The starting design was an 89-residue helical minibinder, modelled against a largely helical face of a Streptomyces restriction endonuclease fold toxin-2 domain-containing protein. All structures and changes in binding described here were computed predictions, not laboratory measurements.

Target sequence, possibly a single domain of the protein: MAVEAKYVNKPDQRCYRSLDEFRENHASGKKDFLYRSDRNELKKYAAALNNPRNTEMRGVETITNNQDSVQYWRIMMAAYGVKGHARYVP

Starting binder sequence: NISSKGLEIFAKELLKAIDNEDYDNFYKTIKEVKGKISKSNLEEIVELLARKAKNPDIAYMIIVILLDHFDVDDAKSKKYLKLVEELNQ

Here is the predicted structure of the unmutated complex.
């Protein structure tokens, strides 16, 4: 299981990976590269998981210290076929 | 050619999967949509998602994801997303 940690330096600060921030940022073109970077990273994980030569990686666990971003990550992982889960860890 | 009823079923299943936190079914439905619909169907399924969603932020995100899966370029994607915002007020 590969573990991917997604931290915000100050967890009580604005998170740009919440669903409402996603729509606002994508529509305005602000911070749109965060979604694009996350998408490209998830596509690479999905390719590695589906590689027939992969015998060790069974999935990705995305850990975040921001509760508002958990659903964003769950939707994104599902959308791009990344087996695993996303969870909040304080 | 997939029917308008079939597109409505896909839109409802995508939204229901997220509403129920059924991410396995969400992924399964994305694969079915990609395999069974074409770019010519995108405007209709985008409108269905926008009109049927309880949370417009969820519809917006699903639509961005679908457009990416169908390799719709940025300029054309903005056209679809402007339509979504007009439908949502």

The binder's fourth helix formed the middle of the interface. At one end, its D57 made a salt bridge with target R23, and its Y60 hydrogen-bonded to target H26 and the backbone of A27. Binder M61 lay in a hydrophobic patch formed by target F22, Y72, I75 and M76, while binder D68 paired with target R39 and K43. On one flank, binder I18, Y23, F26 and Y27 covered the target surface around I75 and A78. On the other, D74 in the binder's fifth helix reached target R36. Each trial edited the current lead, the best binder found up to that point.

## Trial 1: V64I

V64I left computed binding about the same. In the middle of the fourth helix, isoleucine touched target F22, H26 and Y35 just as valine had, so the extra carbon found no new partner. The starting design remained the current lead.

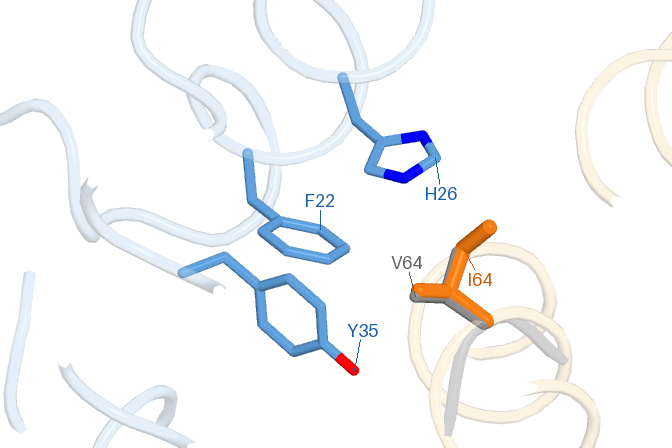
V64I beside target F22, H26 and Y35, with the old side chain gray, the new one orange and target residues blue. Here and below, any dashes link polar atoms that lie close in one sampled model; only those that persist from model to model count as bonds in the text.

## Trial 2: Y27F and E85N

Together, Y27F and E85N made no appreciable difference in the prediction. Phenylalanine kept tyrosine's contacts between the second helix and target A78 and G81. In the fifth helix, E85 had only grazed target A27, whereas asparagine hydrogen-bonded to target R23. Neither edit was kept.

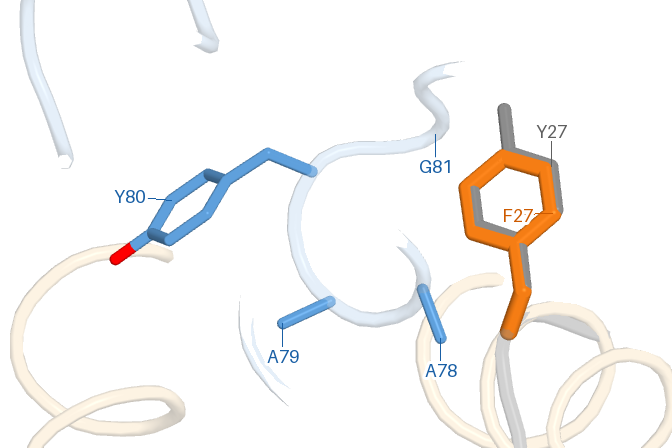
Y27F with target A78, A79, Y80 and G81.

## Trial 3: D57S

D57S came out ahead in the prediction and entered the current lead. Aspartate, early in the fourth helix, had paired with target R23 but also lay against the negatively charged D20. Serine hydrogen-bonded to D20 and rested against target L19 and R23, and binder P56 gained contact with R23. Removing the repulsion between like charges probably outweighed the lost salt bridge.

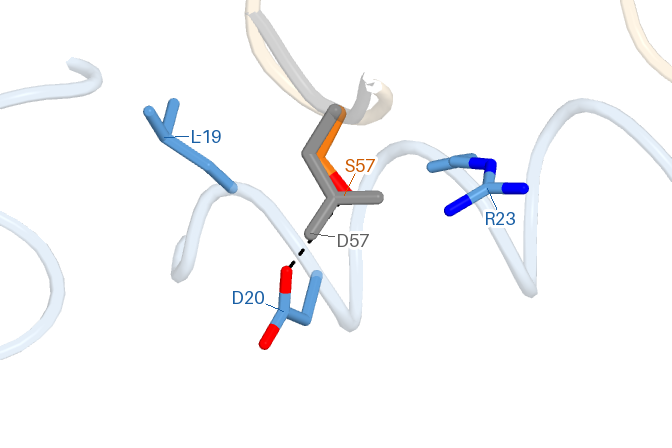
D57S among target L19, D20 and R23.

## Trial 4: N1Q

With N1Q, computed binding held level. Neither asparagine nor glutamine made lasting contact with the target from the binder's N-terminal loop, and the edit was dropped.

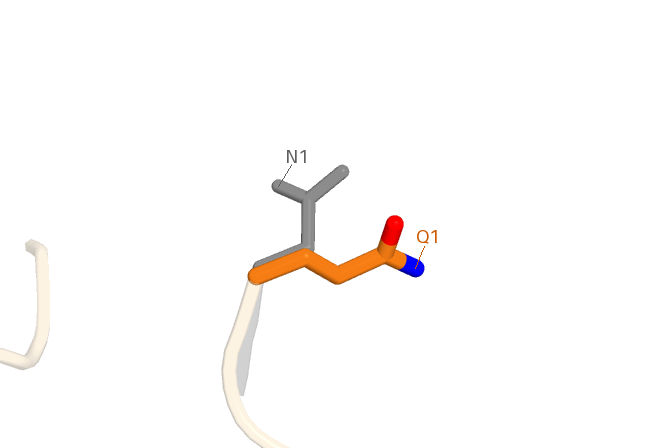
N1Q, with no target residue near enough to be drawn.

## Trial 5: P56I and M61L

P56I with M61L outperformed the current lead in silico, and both were carried forward. Isoleucine, at the start of the fourth helix, touched target R23 as proline had. Leucine retained methionine's contacts with target F22, Y72 and I75, while target M76 now met binder I65 instead. Binder V64 lost contact with target H26. The less flexible leucine may have suited the hydrophobic patch, or replacing proline may have adjusted the helix, but neither edit was tested alone.

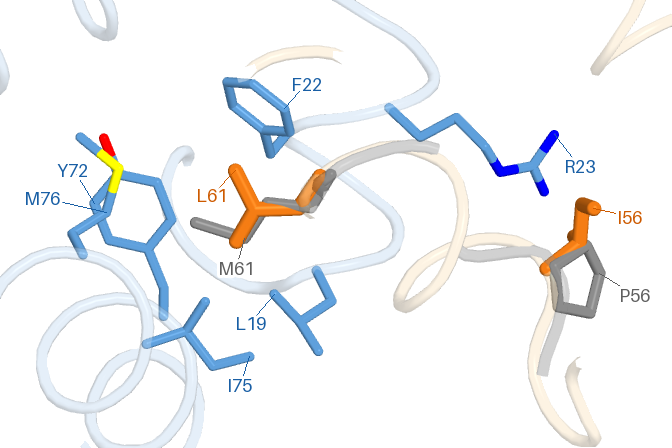
M61L and P56I with target L19, F22, R23, Y72, I75 and M76.

## Trial 6: K5R, I45M and V64Y

Computed binding went up with K5R, I45M and V64Y, and all three joined the current lead. Positions 5 and 45, in the first and third helices, had no persistent target contact before or after. V64 had by now touched only target Y35; tyrosine instead spanned F22, H26 and R39 and hydrogen-bonded to R39.

Nearby, binder D74 gained a salt bridge to target R39, and binder K78 engaged target D32 and the backbone of H26. A large ring with a polar tip plausibly suited this mixed aromatic and charged surface, although the trial did not isolate it.

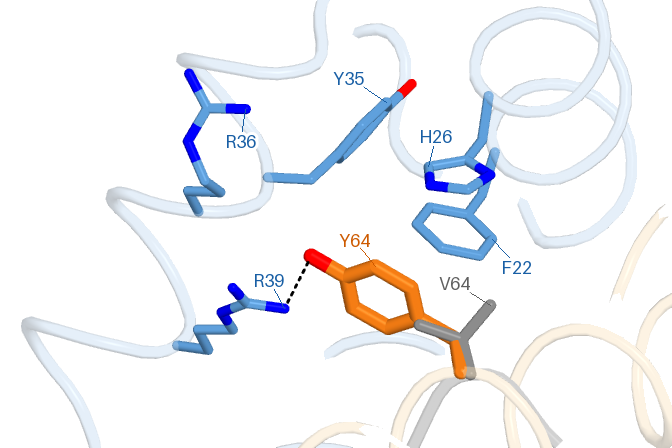
V64Y with target F22, H26, Y35, R36 and R39.

## Trial 7: Y64Q

Y64Q came out behind in the prediction and was discarded. Glutamine still touched target F22 and H26, added Y35 and hydrogen-bonded to H26, but it lost tyrosine's hold on R39. The salt bridges from binder D68 to target K43 and from binder D74 to target R39 also disappeared. Hydrogen bonding alone apparently could not replace the ring and its reach.

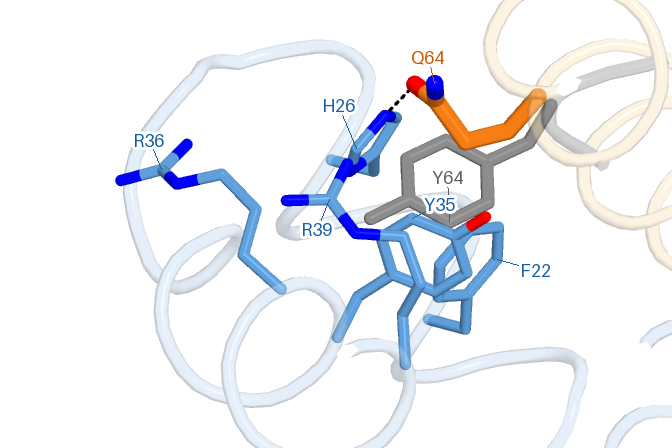
Y64Q beside target F22, H26, Y35, R36 and R39.

## Trial 8: Y64A

Y64A lowered computed binding, so tyrosine stayed. Alanine gave up the contacts with target F22, H26 and R39, making only a hydrogen bond from its backbone to target Y35. This single edit supported the inference that the tyrosine side chain had contributed in trial 6.

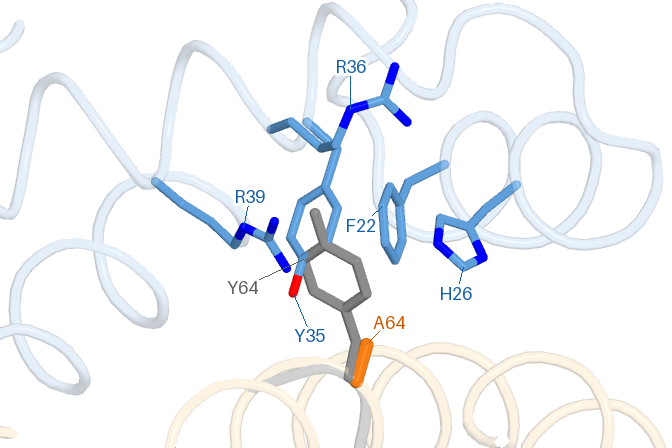
Y64A with target F22, H26, Y35, R36 and R39.

## Trial 9: S57Y and D74S

The pair S57Y and D74S fell far behind in the prediction and was rejected. Tyrosine lay against target L19, D20 and R23 without the hydrogen bonds that S57 by then made to D20 and R23. Serine at 74 lost the salt bridges to target R36 and R39, and binder Y60 separated from target H26. Crowding at position 57 was a plausible cause, but the two effects could not be separated.

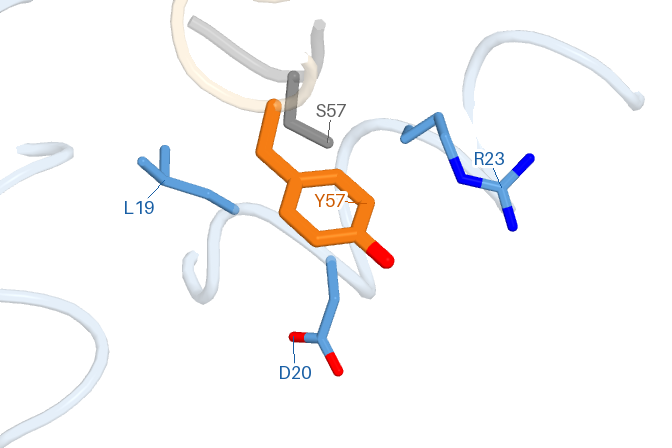
S57Y against target L19, D20 and R23.

## Trial 10: D74W

D74W underperformed in silico and was not retained. Tryptophan exchanged the salt bridges with target R36 and R39 for contact with target H26. Binder Y60 meanwhile lost its hydrogen bonds to target H26 and A27, suggesting that the bulky ring had displaced a more useful partner.

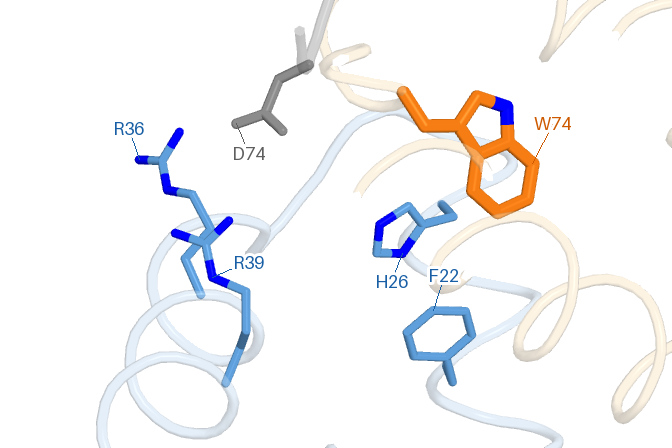
D74W with target F22, H26, R36 and R39.

## Trial 11: S57K, I65V and K78L

Computed binding went down with S57K, I65V and K78L, and none was kept. Lysine at 57 formed a salt bridge with target D20 but lost contact with R23, perhaps repelled by its positive charge. Valine at 65 touched target A79 and Y80 instead of M76 and A79. Leucine at 78 met target A27 but could not reproduce lysine's polar links to H26 and D32. Any of these changes could have contributed.

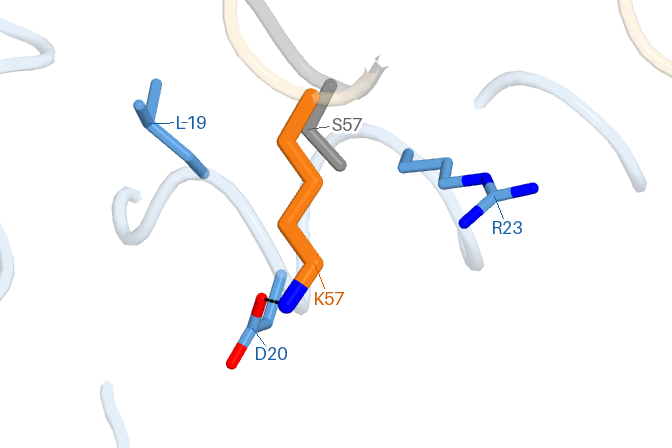
S57K beside target L19, D20 and R23.

## Trial 12: L81V

L81V sharply reduced computed binding and was set aside. Both residues only brushed target H26 from the fifth helix, so their own contacts did not explain the drop. However, binder Y60 lost its hold on target H26, and binder I56 left target R23. Leucine may have helped to position its neighbours.

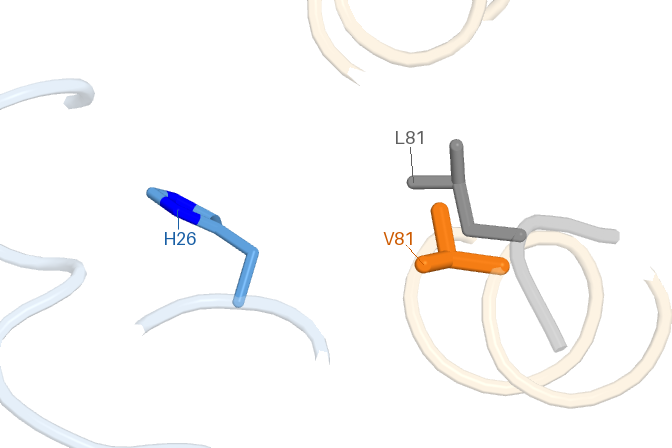
L81V near target H26.

## Trial 13: D74K

D74K finished about level with the current lead in silico and was not adopted. Lysine made no sustained target contact, so the salt bridges to target R36 and R39 vanished, as did the links from binder K78 to target H26 and D32. These interactions therefore seemed dispensable, and the cost of D74W more likely arose from disturbing binder Y60.

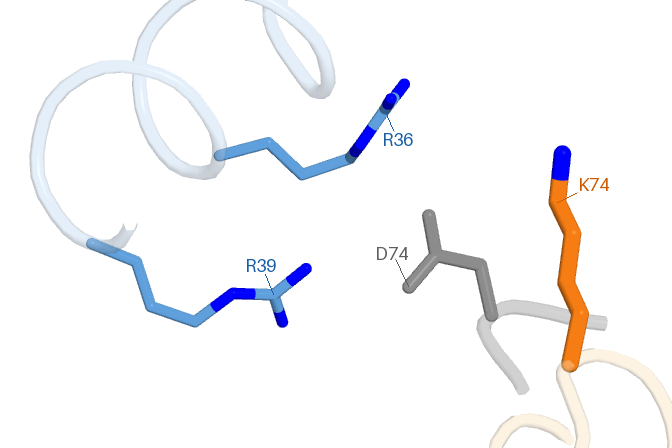
D74K with target R36 and R39.

## Trial 14: I30P, Y64H and D68E

Combining I30P, Y64H and D68E put the design far behind in the prediction. Proline removed a marginal contact with target A79 and may have distorted the second helix. Histidine at 64 kept target F22 and H26 but traded R39 for Y35. Glutamate at 68 retained bonds to target R39 and Y80 and added one to Y35, yet lost K43. No single cause could be identified, and the current lead stood.

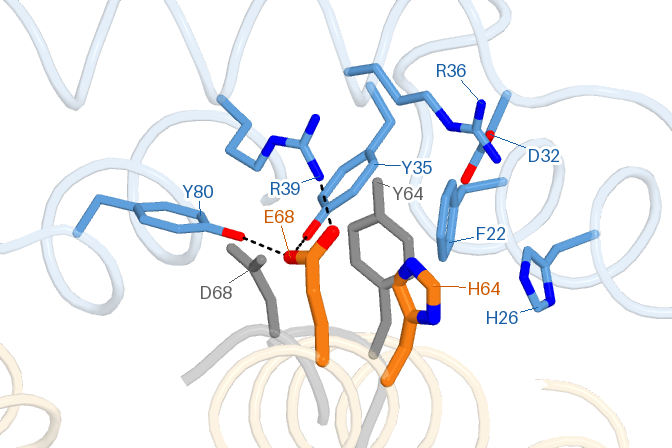
Y64H and D68E with target F22, H26, D32, Y35, R36, R39 and Y80.

## Trial 15: Y27F

On its own, Y27F underperformed in silico, so tyrosine was retained. Both rings lay against target A78 and G81, and the contacts offered no clear explanation. The same edit had been tolerated in trial 2, but alongside E85N and in an earlier design.

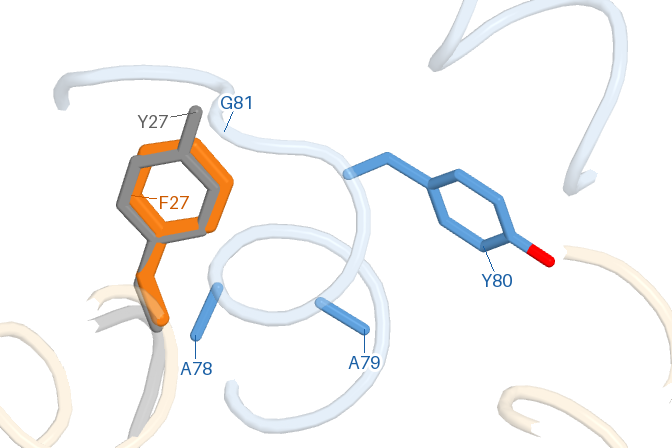
Y27F beside target A78, A79, Y80 and G81.

## Trial 16: Y60L, Y64F and D74E

Y60L, Y64F and D74E sent computed binding steeply down and were discarded. Leucine at 60 touched only target R23, losing F22 and the hydrogen bonds to H26 and A27. Phenylalanine at 64 stayed among the target's aromatic residues but lacked the hydroxyl to bond with R39. Glutamate at 74 kept neither of aspartate's salt bridges. Since D74K had been tolerated, the tyrosine replacements were the likelier causes.

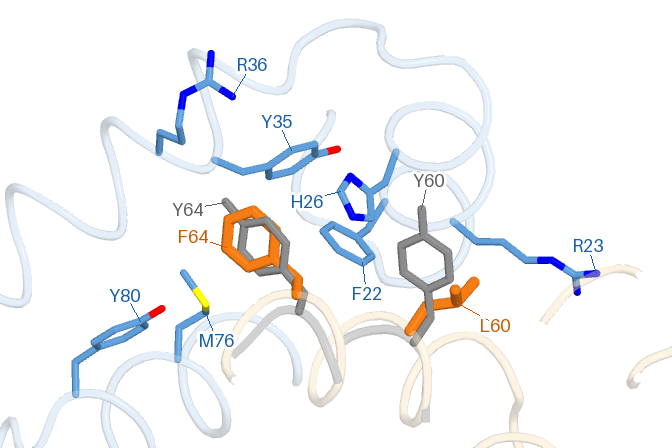
Y64F and Y60L with target F22, R23, H26, Y35, R36, M76 and Y80.

## Trial 17: L61W and D68Q

L61W with D68Q underperformed by a wide margin in silico, and neither was kept. Tryptophan added target L19 and M76 to leucine's contacts, but binder F26 lost target I75, a possible sign of crowding. Neutral glutamine still touched target R39 but gave up the salt bridges to R39 and K43 and the hydrogen bond to Y80. Excess bulk, lost charge or both could have been responsible.

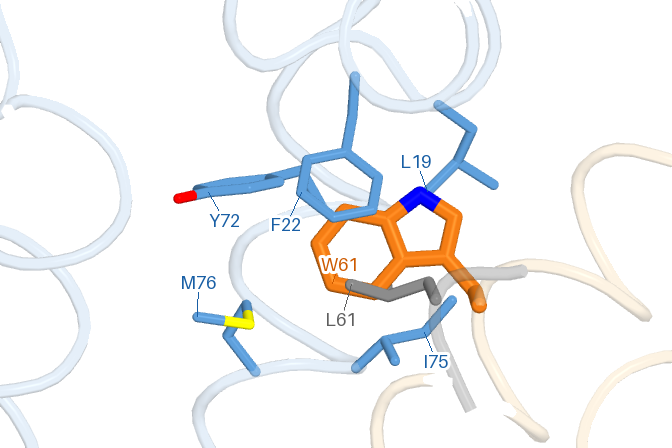
L61W among target L19, F22, Y72, I75 and M76.

## The final design

The best design overall was that of trial 6, carrying K5R, I45M, P56I, D57S, M61L and V64Y. It came out far ahead of the start, with an interface predicted with confidence.

Final binder sequence: NISSRGLEIFAKELLKAIDNEDYDNFYKTIKEVKGKISKSNLEEMVELLARKAKNISIAYLIIYILLDHFDVDDAKSKKYLKLVEELNQ

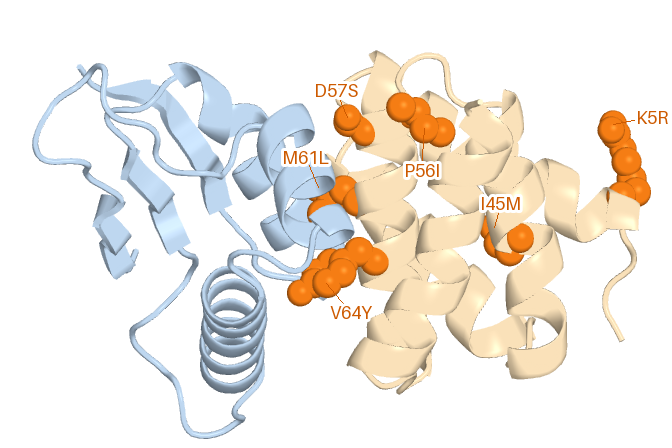
The final complex, with the target pale blue, the binder pale orange and side chains that differ from the start as orange spheres.

Against this target, the predictions favored a central helix matched to the changing chemistry along its length. That meant a small, neutral hydrogen-bonding residue at binder position 57, beside target D20 and R23, and tyrosines at 60 and 64, joining the surface around target F22 and H26 to R39. Moderately sized hydrophobic residues at binder 56, 61 and 65 were part of the best design, as was aspartate at 68 facing target R39 and K43, although these positions were edited only in combination. On the flanks, the binder's aromatic residues covered target I75 to G81, with tyrosine preferred at binder 27, and leucine was favored at binder 81 despite little direct contact.

The predictions disfavored replacing binder Y64 with alanine or glutamine, shortening L81 or placing tryptophan at 74, although the negative charge at 74 appeared optional. Combinations that enlarged 57 or 61, altered D68 or put proline within the second helix also fared poorly. Every variant that separated binder Y60 from target H26 had lower computed binding, which marked that contact as one to preserve.